Side-chain recognition between a minibinder and sporulation protein YqfC

The surface that the binder covered on YqfC, a sporulation protein from Bacillota, was a patch of β-strands and loops where tyrosines and isoleucines lay among charged side chains. The starting design, an 82-residue minibinder, set its own strands against this patch and also ran alongside the target's N-terminal segment. All structures and outcomes described here were computed from models of the interface, and none was measured.

Target sequence: MKKRGIFSSELKENVVKAFELPPDLAYGSVLLSITGQNELLIENYRGILEYKDEHIRIQAKDCRILVVGKRLQIEYYTNEEMKIKGLIEQIIYEN

Starting design: DEILLVKFYVKGEEEVLENELDVEKNGLVELKSEKASFLLLLDDGTLTISIFAREGDRFKPRQKLVFDAKEYDVIEINFNPN

Backbone model:
């Protein structure tokens, strides 16, 4: 028997339907800008495939980018760019 | 083939974001609205929901929730992006 979880950061609430946003329109090569070992800016990404404290996997035009590290977090993202903070140990191109 | 329905109610928005997850299939789903974005990562029965609120044109992290996906048929989340 499964249960139903109801969770709120505050009280109520509006009922709304999902918005279907346009697909990511980035068509150029993925750009990576690395500051020290703690900051990675990714431009022209297409999607997020995995988001964990130690692994972030990003879909790009011709590859996937796997970021390996500790305490990784997306600091912000838009349709065009994403900034990752944390301790970055490896950045791996997966084809 | 167990199905988990996840619903998000975002304060200040009229539409409900929802998605059906197969709890046996790993992967990540993104649900976006005008004011919020939700990343639903299912990994070996653990559902992690990372919640972002939009500030200007950027989605910034606000909350992370972790569930044992096999414990639920439905998860409803009420989120205030303010």
């Amino acid at each position: 028997m499964k249960k139903r979880g109801i969770f709120s950061s505050e009280l109520k609430e509006n009922v709304v339907k999902a918005f279907e946003l346009p697909p990511d329109l980035a068509y150029g090569s993925v750009l990576l800008s690395i500051t020290g070992q703690n900051e990675l800016l990714i431009e022209n990404y297409r999607g997020i495939l995995e988001y964990k404290d130690e692994h972030i996997r990003i879909q790009a035009k011709d590859c996937r980018i796997l970021v390996v590290g500790k305490r990784l977090q997306i600091e912000y993202y838009t349709n065009e760019e994403m900034k990752i903070k944390g301790l970055i140990e490896q950045i791996i191109y997966e084809n | 083939d167990e199905i988990l329905l996840v619903k998000f109610y975002v304060k200040g928005e009229e539409e409900v974001l929802e998605n059906e997850l197969d709890v046996e299939k790993n992967g990540l789903v993104e649900l976006k609205s005008e004011k919020a974005s939700f990343l639903l990562l299912l990994d070996d029965g653990t559902l992690t929901i990372s919640i972002f609120a939009r500030e200007g044109d950027r989605f910034k992290p606000r909350q992370k929730l972790v569930f044992d996906a096999k414990e639920y048929d439905v998860i409803e989340i009420n989120f205030n992006p303010n």

Each candidate carried a few swaps in the binder and was compared with the current lead, initially the starting design. Swaps were carried forward only when predicted binding improved.

In the E15V+P61V candidate, the predicted bond with the target was weaker than in the current lead. Binder V61 kept proline's contacts with target Q73 and E75 and added a backbone hydrogen bond to E75, which proline, lacking an amide hydrogen, cannot donate. Position 15 lost only a glancing contact. The binder docked differently, however, and the local contacts did not explain the loss.

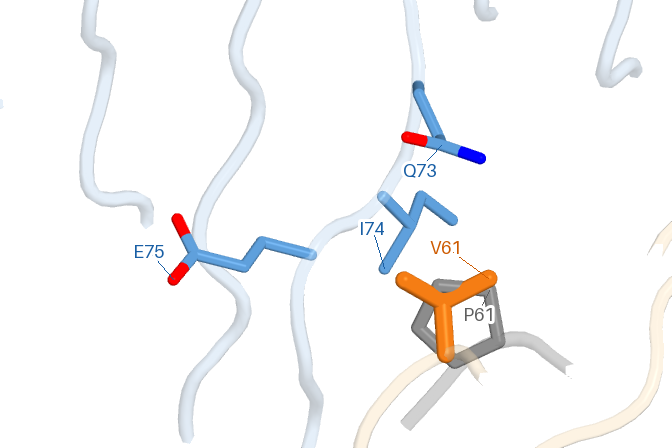
P61V beside target Q73, I74 and E75, with the old side chain gray, the new one orange and target residues blue. Each close-up shows one of several predicted models, with close polar atoms joined by dashes; the discussion ignores those that don't recur across predictions.

According to the structural model, E14D+L28A greatly decreased binding, leaving no reliable placement for the binder. Its E14 had made no lasting contact, whereas L28 had rested against target I48, L49 and E50. Trimming leucine to a methyl group probably removed hydrophobic support, though the swaps were not tested separately.

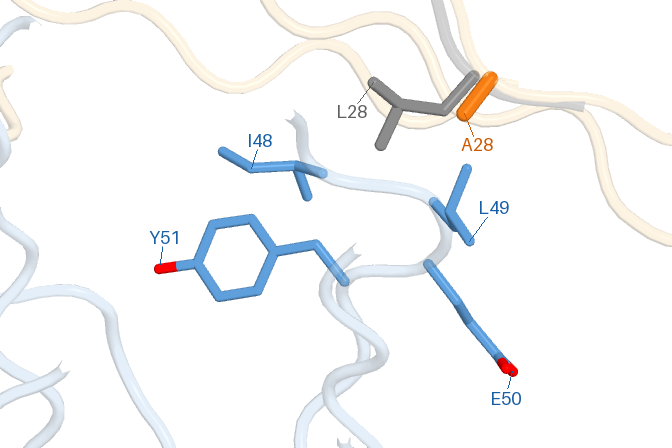
L28A with target I48, L49, E50 and Y51.

Once E30P+R58V was in the sequence, affinity was expected to be much lower. Binder V58 still lay against target Y76 and T78, but P30 lost the glutamate's hydrogen bond to target Y77, and the binder moved. Proline may also have distorted its strand.

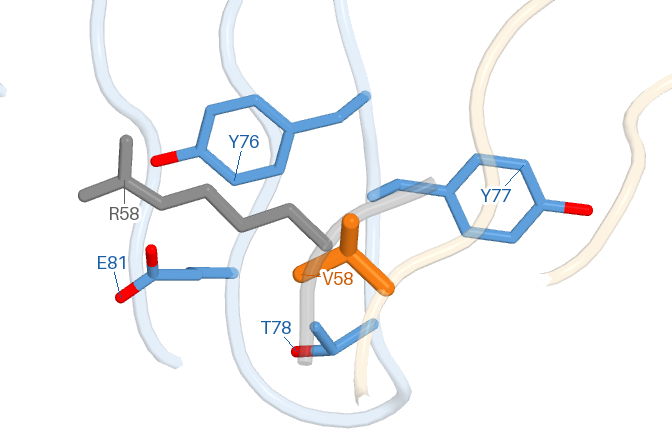
R58V with target Y76, Y77, T78 and E81.

The predicted outcome of Y9L+E30D for engagement of the target was a large loss. Binder position 9 stayed clear of the interface. Aspartate kept the charge at position 30 but, being one carbon shorter, only grazed target Y77, and binder K32 lost its hydrogen bond to target N79. Reach thus seemed to matter at position 30.

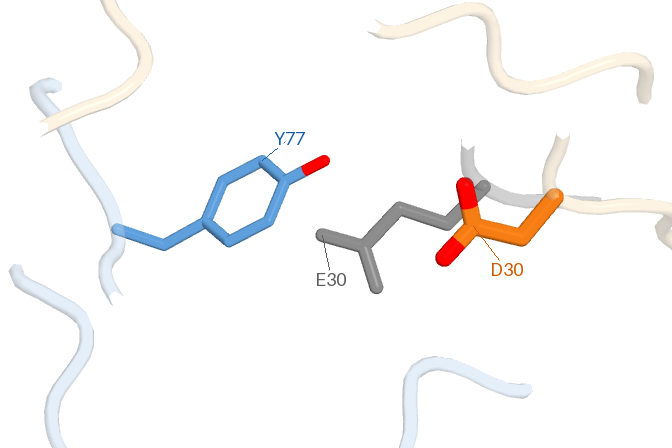
E30D with target Y77.

Modelled binding after Q63M+F67V was far worse than that of the current lead. Binder Q63 had brushed target S9 and F67 had leaned on target F7. Neither replacement held a contact, and the binder was displaced. Losing the aromatic pairing may have contributed, though this candidate could not establish that.

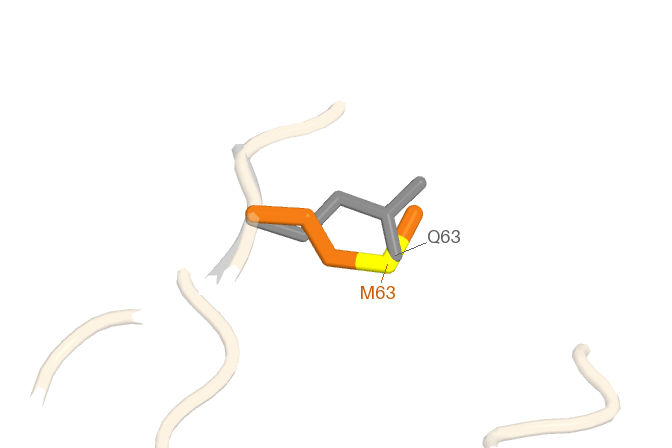
Q63M, with the old binder laid onto the new pose and no target residue near enough to draw.

The swaps K32E+N78L were predicted to make the binder bind worse. Its K32 had lain against target Y77 and hydrogen-bonded to N79, and glutamate did neither. Binder N78 had formed backbone hydrogen bonds with target F7 and S9, whereas leucine simply rested against S8 and E10 in an altered arrangement. Either swap could have been responsible.

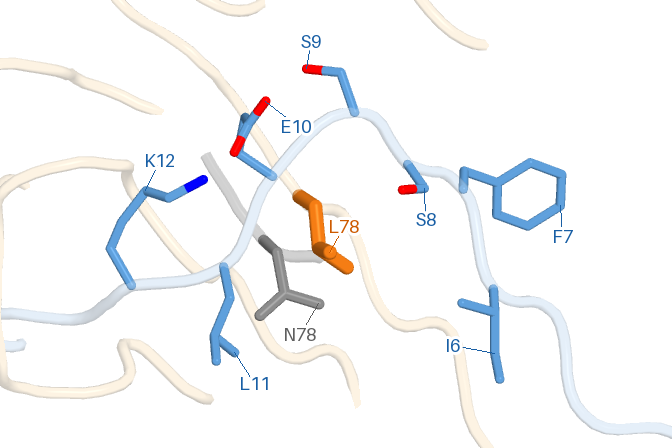
N78L along target residues I6 to K12.

With Y9T+N78Q, the computed bond was weaker than in the current lead. Binder position 9 again made no contact, while Q78 lost the links to target F7, S8 and S9 as the binder changed position. Glutamine can form the same backbone bonds as asparagine, so the effect was presumably indirect.

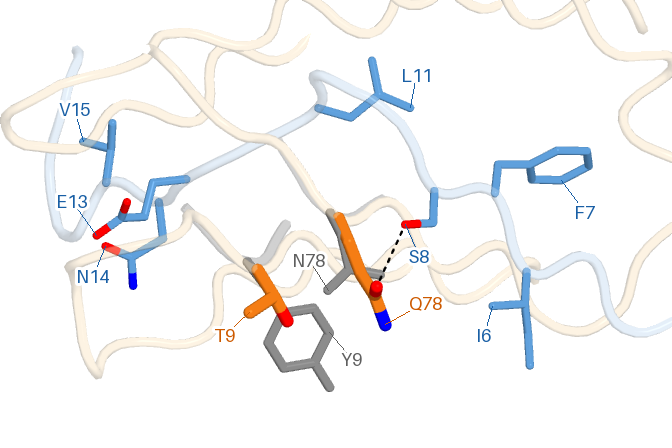
N78Q and Y9T with target I6, F7, S8, L11, E13, N14 and V15.

In the model, K11E+I77V increased binding, and this candidate became the current lead. Binder K11 had only skimmed target K12 and E13, and glutamate made no persistent contact. Binder position 77 grazed target F7 both before and after. These contacts offered no clear reason for the gain.

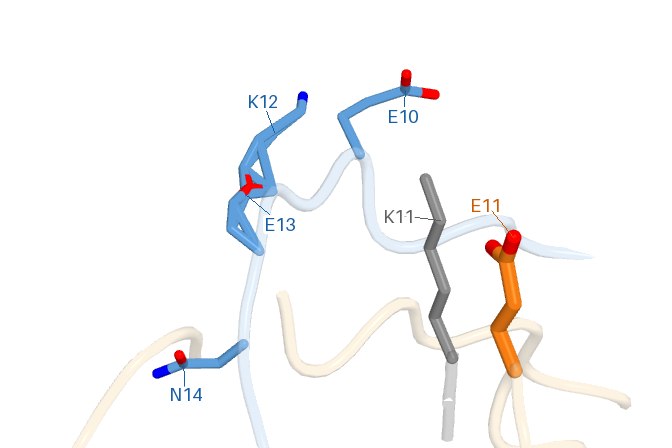
K11E with target E10, K12, E13 and N14.

With K64R+V74T in place, predicted affinity was essentially unchanged. Binder R64 preserved the positive charge and the salt bridge to target D53. Binder T74, similar in shape to valine, kept the backbone hydrogen bond to target G5 and lay against R4. A new backbone bond between binder N82 and target K12 brought no evident advantage, and the swaps were not kept.

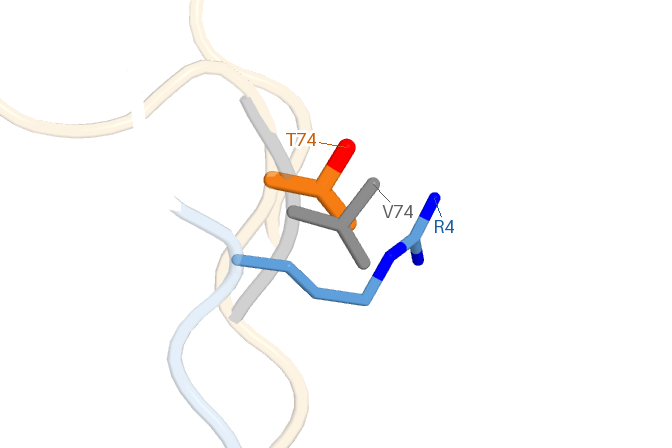
V74T with target R4.

For E15K+S37A+L41M, the computed outcome was an improvement, and all three swaps joined the current lead. Binder M41 spanned target E50 and K52, where leucine had contacted only K52 in the preceding lead. A long, flexible side chain plausibly suited the carbon stems of these charged residues. Binder A37 gave up serine's hydrogen bond to target Y77, but binder E30 now settled against that tyrosine. Position 15 remained out of contact, and no single swap could be credited.

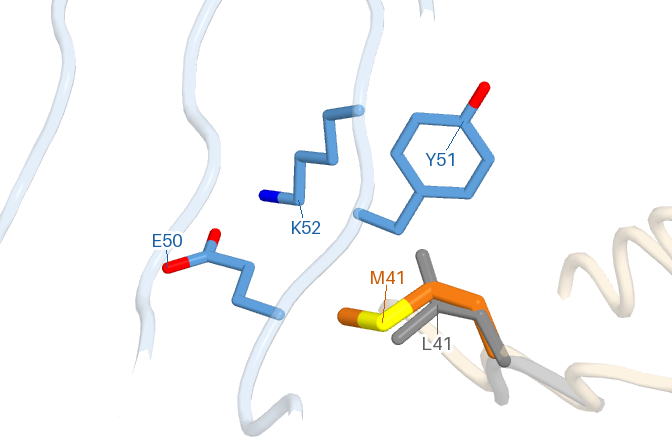
L41M with target E50, Y51 and K52.

Predicted binding after A37Y+F59Y+N80A was far worse than that of the current lead, and the model could not place the binder with confidence. Binder A37 had sat at the edge of target Y77, while F59 had both lain against it and bonded to its backbone. Added bulk at either position may have crowded this tyrosine. Binder N80 had contacted target S9 and E10, so its replacement could also have mattered.

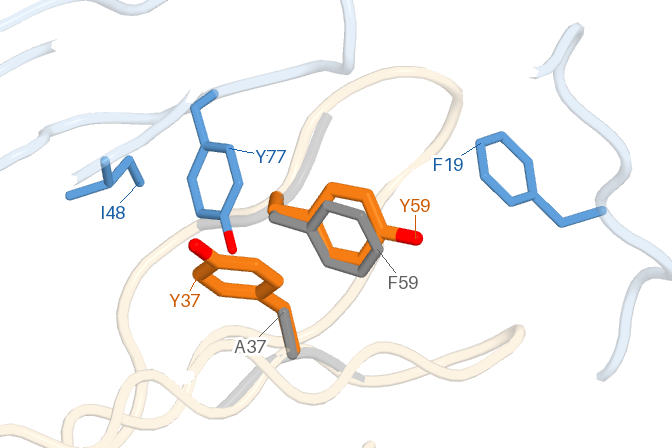
F59Y and A37Y laid onto the earlier design's pose, with target F19, I48 and Y77.

With R54Y+L65I, the binder was expected to bind about as before, and the current lead stayed. Position 54 lost a faint contact with target A18, and binder I65 gained one with target F7. That gain may have been offset as binder E30, R58 and N80 eased away from target Y77, T78 and E10, respectively.

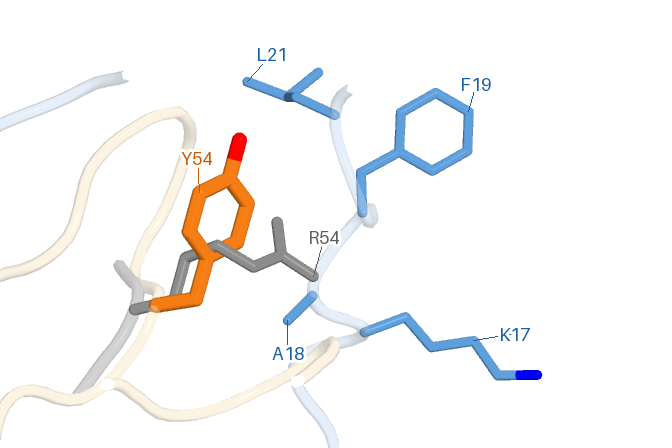
R54Y with target K17, A18, F19 and L21.

In the P61F+D73Y candidate, the modelled bond was weaker than in the current lead. Like valine earlier, binder F61 contacted target Q73 and E75 and added a backbone hydrogen bond. Binder Y73 lost aspartate's contact with target K2. As the binder moved, its L39 reached target Y77, but its S50 and F52 left target Y51 and its E2 lost a salt bridge to K2. Proline may have helped set the binder's alignment.

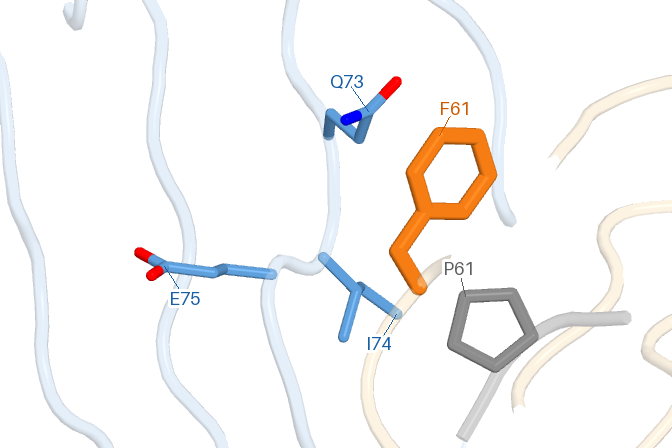
P61F with target Q73, I74 and E75.

The structural model indicated that E2Y+R54Y+N78R decreased binding. Binder Y2 could not keep the salt bridge to target K2, and R78 lost the contacts with target F7, S8 and S9. The repositioned binder also let go of target T78. Because R54Y had been tolerated in another combination, the other swaps were the likelier causes.

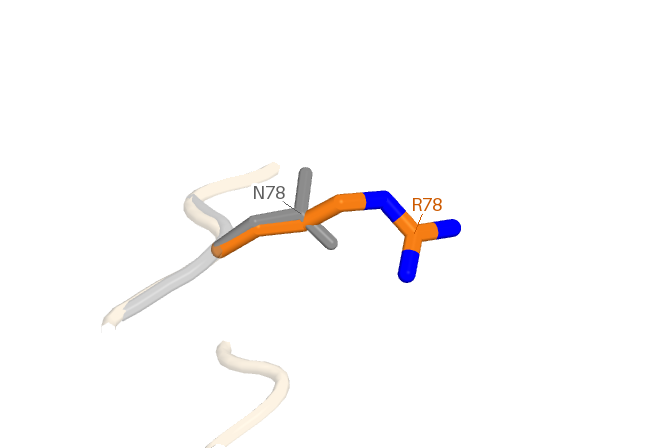
N78R, with the old binder laid onto the new pose and no target residue close enough to show.

Once F59E+K60Y+K70E was introduced, computed affinity was much lower. Binder E59 retained the contact and backbone bond with target Y77, and Y60 met target Y76, but E70 lost a hydrogen bond to target K2. The binder slid, so that its M41 gained target Y51 while its L28 lost it, contacts with target F7 and S9 lapsed, and its D43 approached the like-charged target E50. That repulsion and a carboxylate replacing an aromatic ring were both plausible costs.

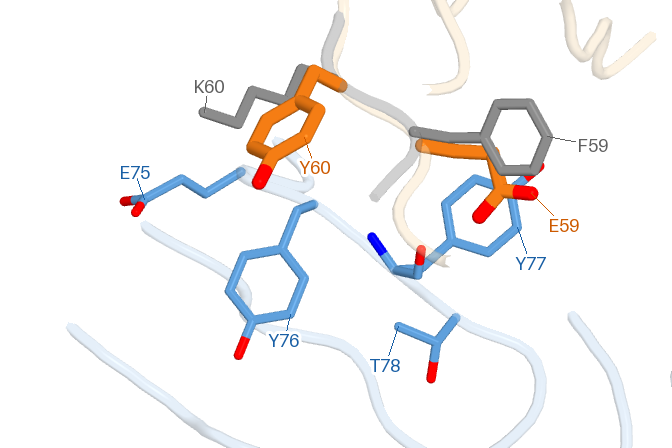
F59E and K60Y, with the old binder laid onto the new pose, beside target E75, Y76, Y77 and T78.

The modelled outcome of A37L+E71R was a large loss. Binder E71 had formed a salt bridge and a backbone bond with target K3, and arginine replaced them with a meeting of positive charges. Binder L37 reached target Y77, but binder F59 no longer lay against it, again suggesting crowding. The binder moved, and its E76 and N80 lost contacts with target R4 and E10.

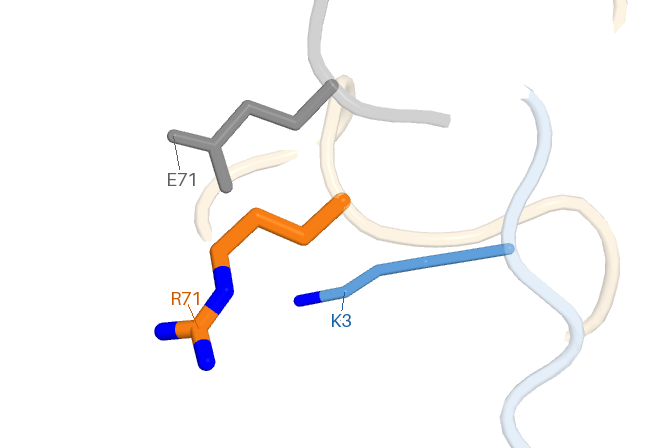
E71R with target K3.

Predicted binding after L42I+N78P was better than that of the current lead, and both swaps were kept. Neither new residue held a contact with the target. Binder P78 gave up the backbone bonds to target F7 and S9, and binder E2, Q63 and F67 also released the N-terminal segment, while M41 gained target Y51 in the adjusted arrangement. Leucine, glutamine and arginine at position 78 had lost the same backbone bonds in poorer candidates, so those bonds could not explain the ranking. A better fit on the strands was possible, but the cause remained uncertain.

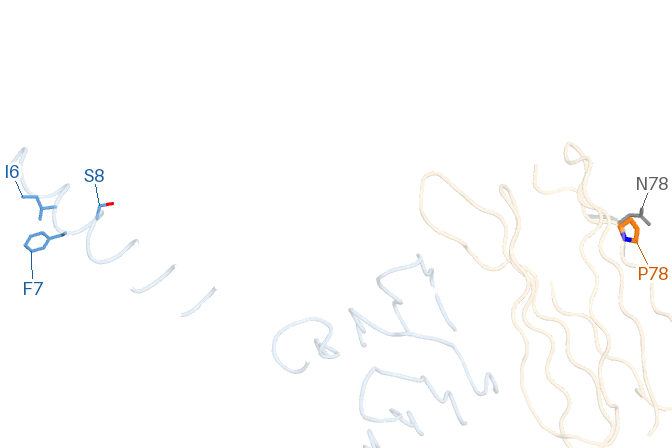
N78P with target I6, F7 and S8.

This candidate was the best overall. It carried K11E+E15K+S37A+L41M+L42I+I77V+N78P and was predicted to bind far better than the starting design, with a confidently modelled interface.

Final design: DEILLVKFYVEGEEKVLENELDVEKNGLVELKSEKAAFLLMIDDGTLTISIFAREGDRFKPRQKLVFDAKEYDVIEVPFNPN

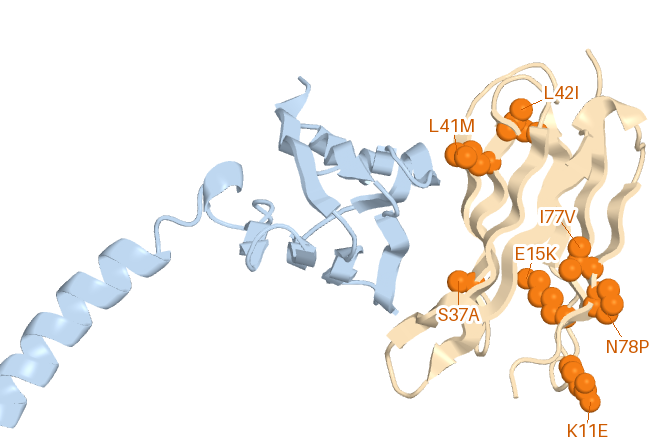
The final complex, with the target pale blue, the binder pale orange and side chains that differ from the start as orange spheres.

The predictions favored a binder centered on target Y51 and Y77, with no steady hold on the N-terminal segment in the final model. Hydrophobic binder residues L28, L39, M41 and F52 covered target I48 to K52, with F52 also reaching I74 and Y77. Target Y77 was best served by aromatic F59, a full-length glutamate at binder position 30 and a small residue at 37. At the rim, binder K32 hydrogen-bonded to target N79, D43 paired with K52, R58 lay against Y76 and T78, and P61 met E75. Although swaps were always tested in combination, the predictions argued against shortening binder residues 28 or 30, enlarging 37, replacing F59 or P61, or bringing like charges together across the interface.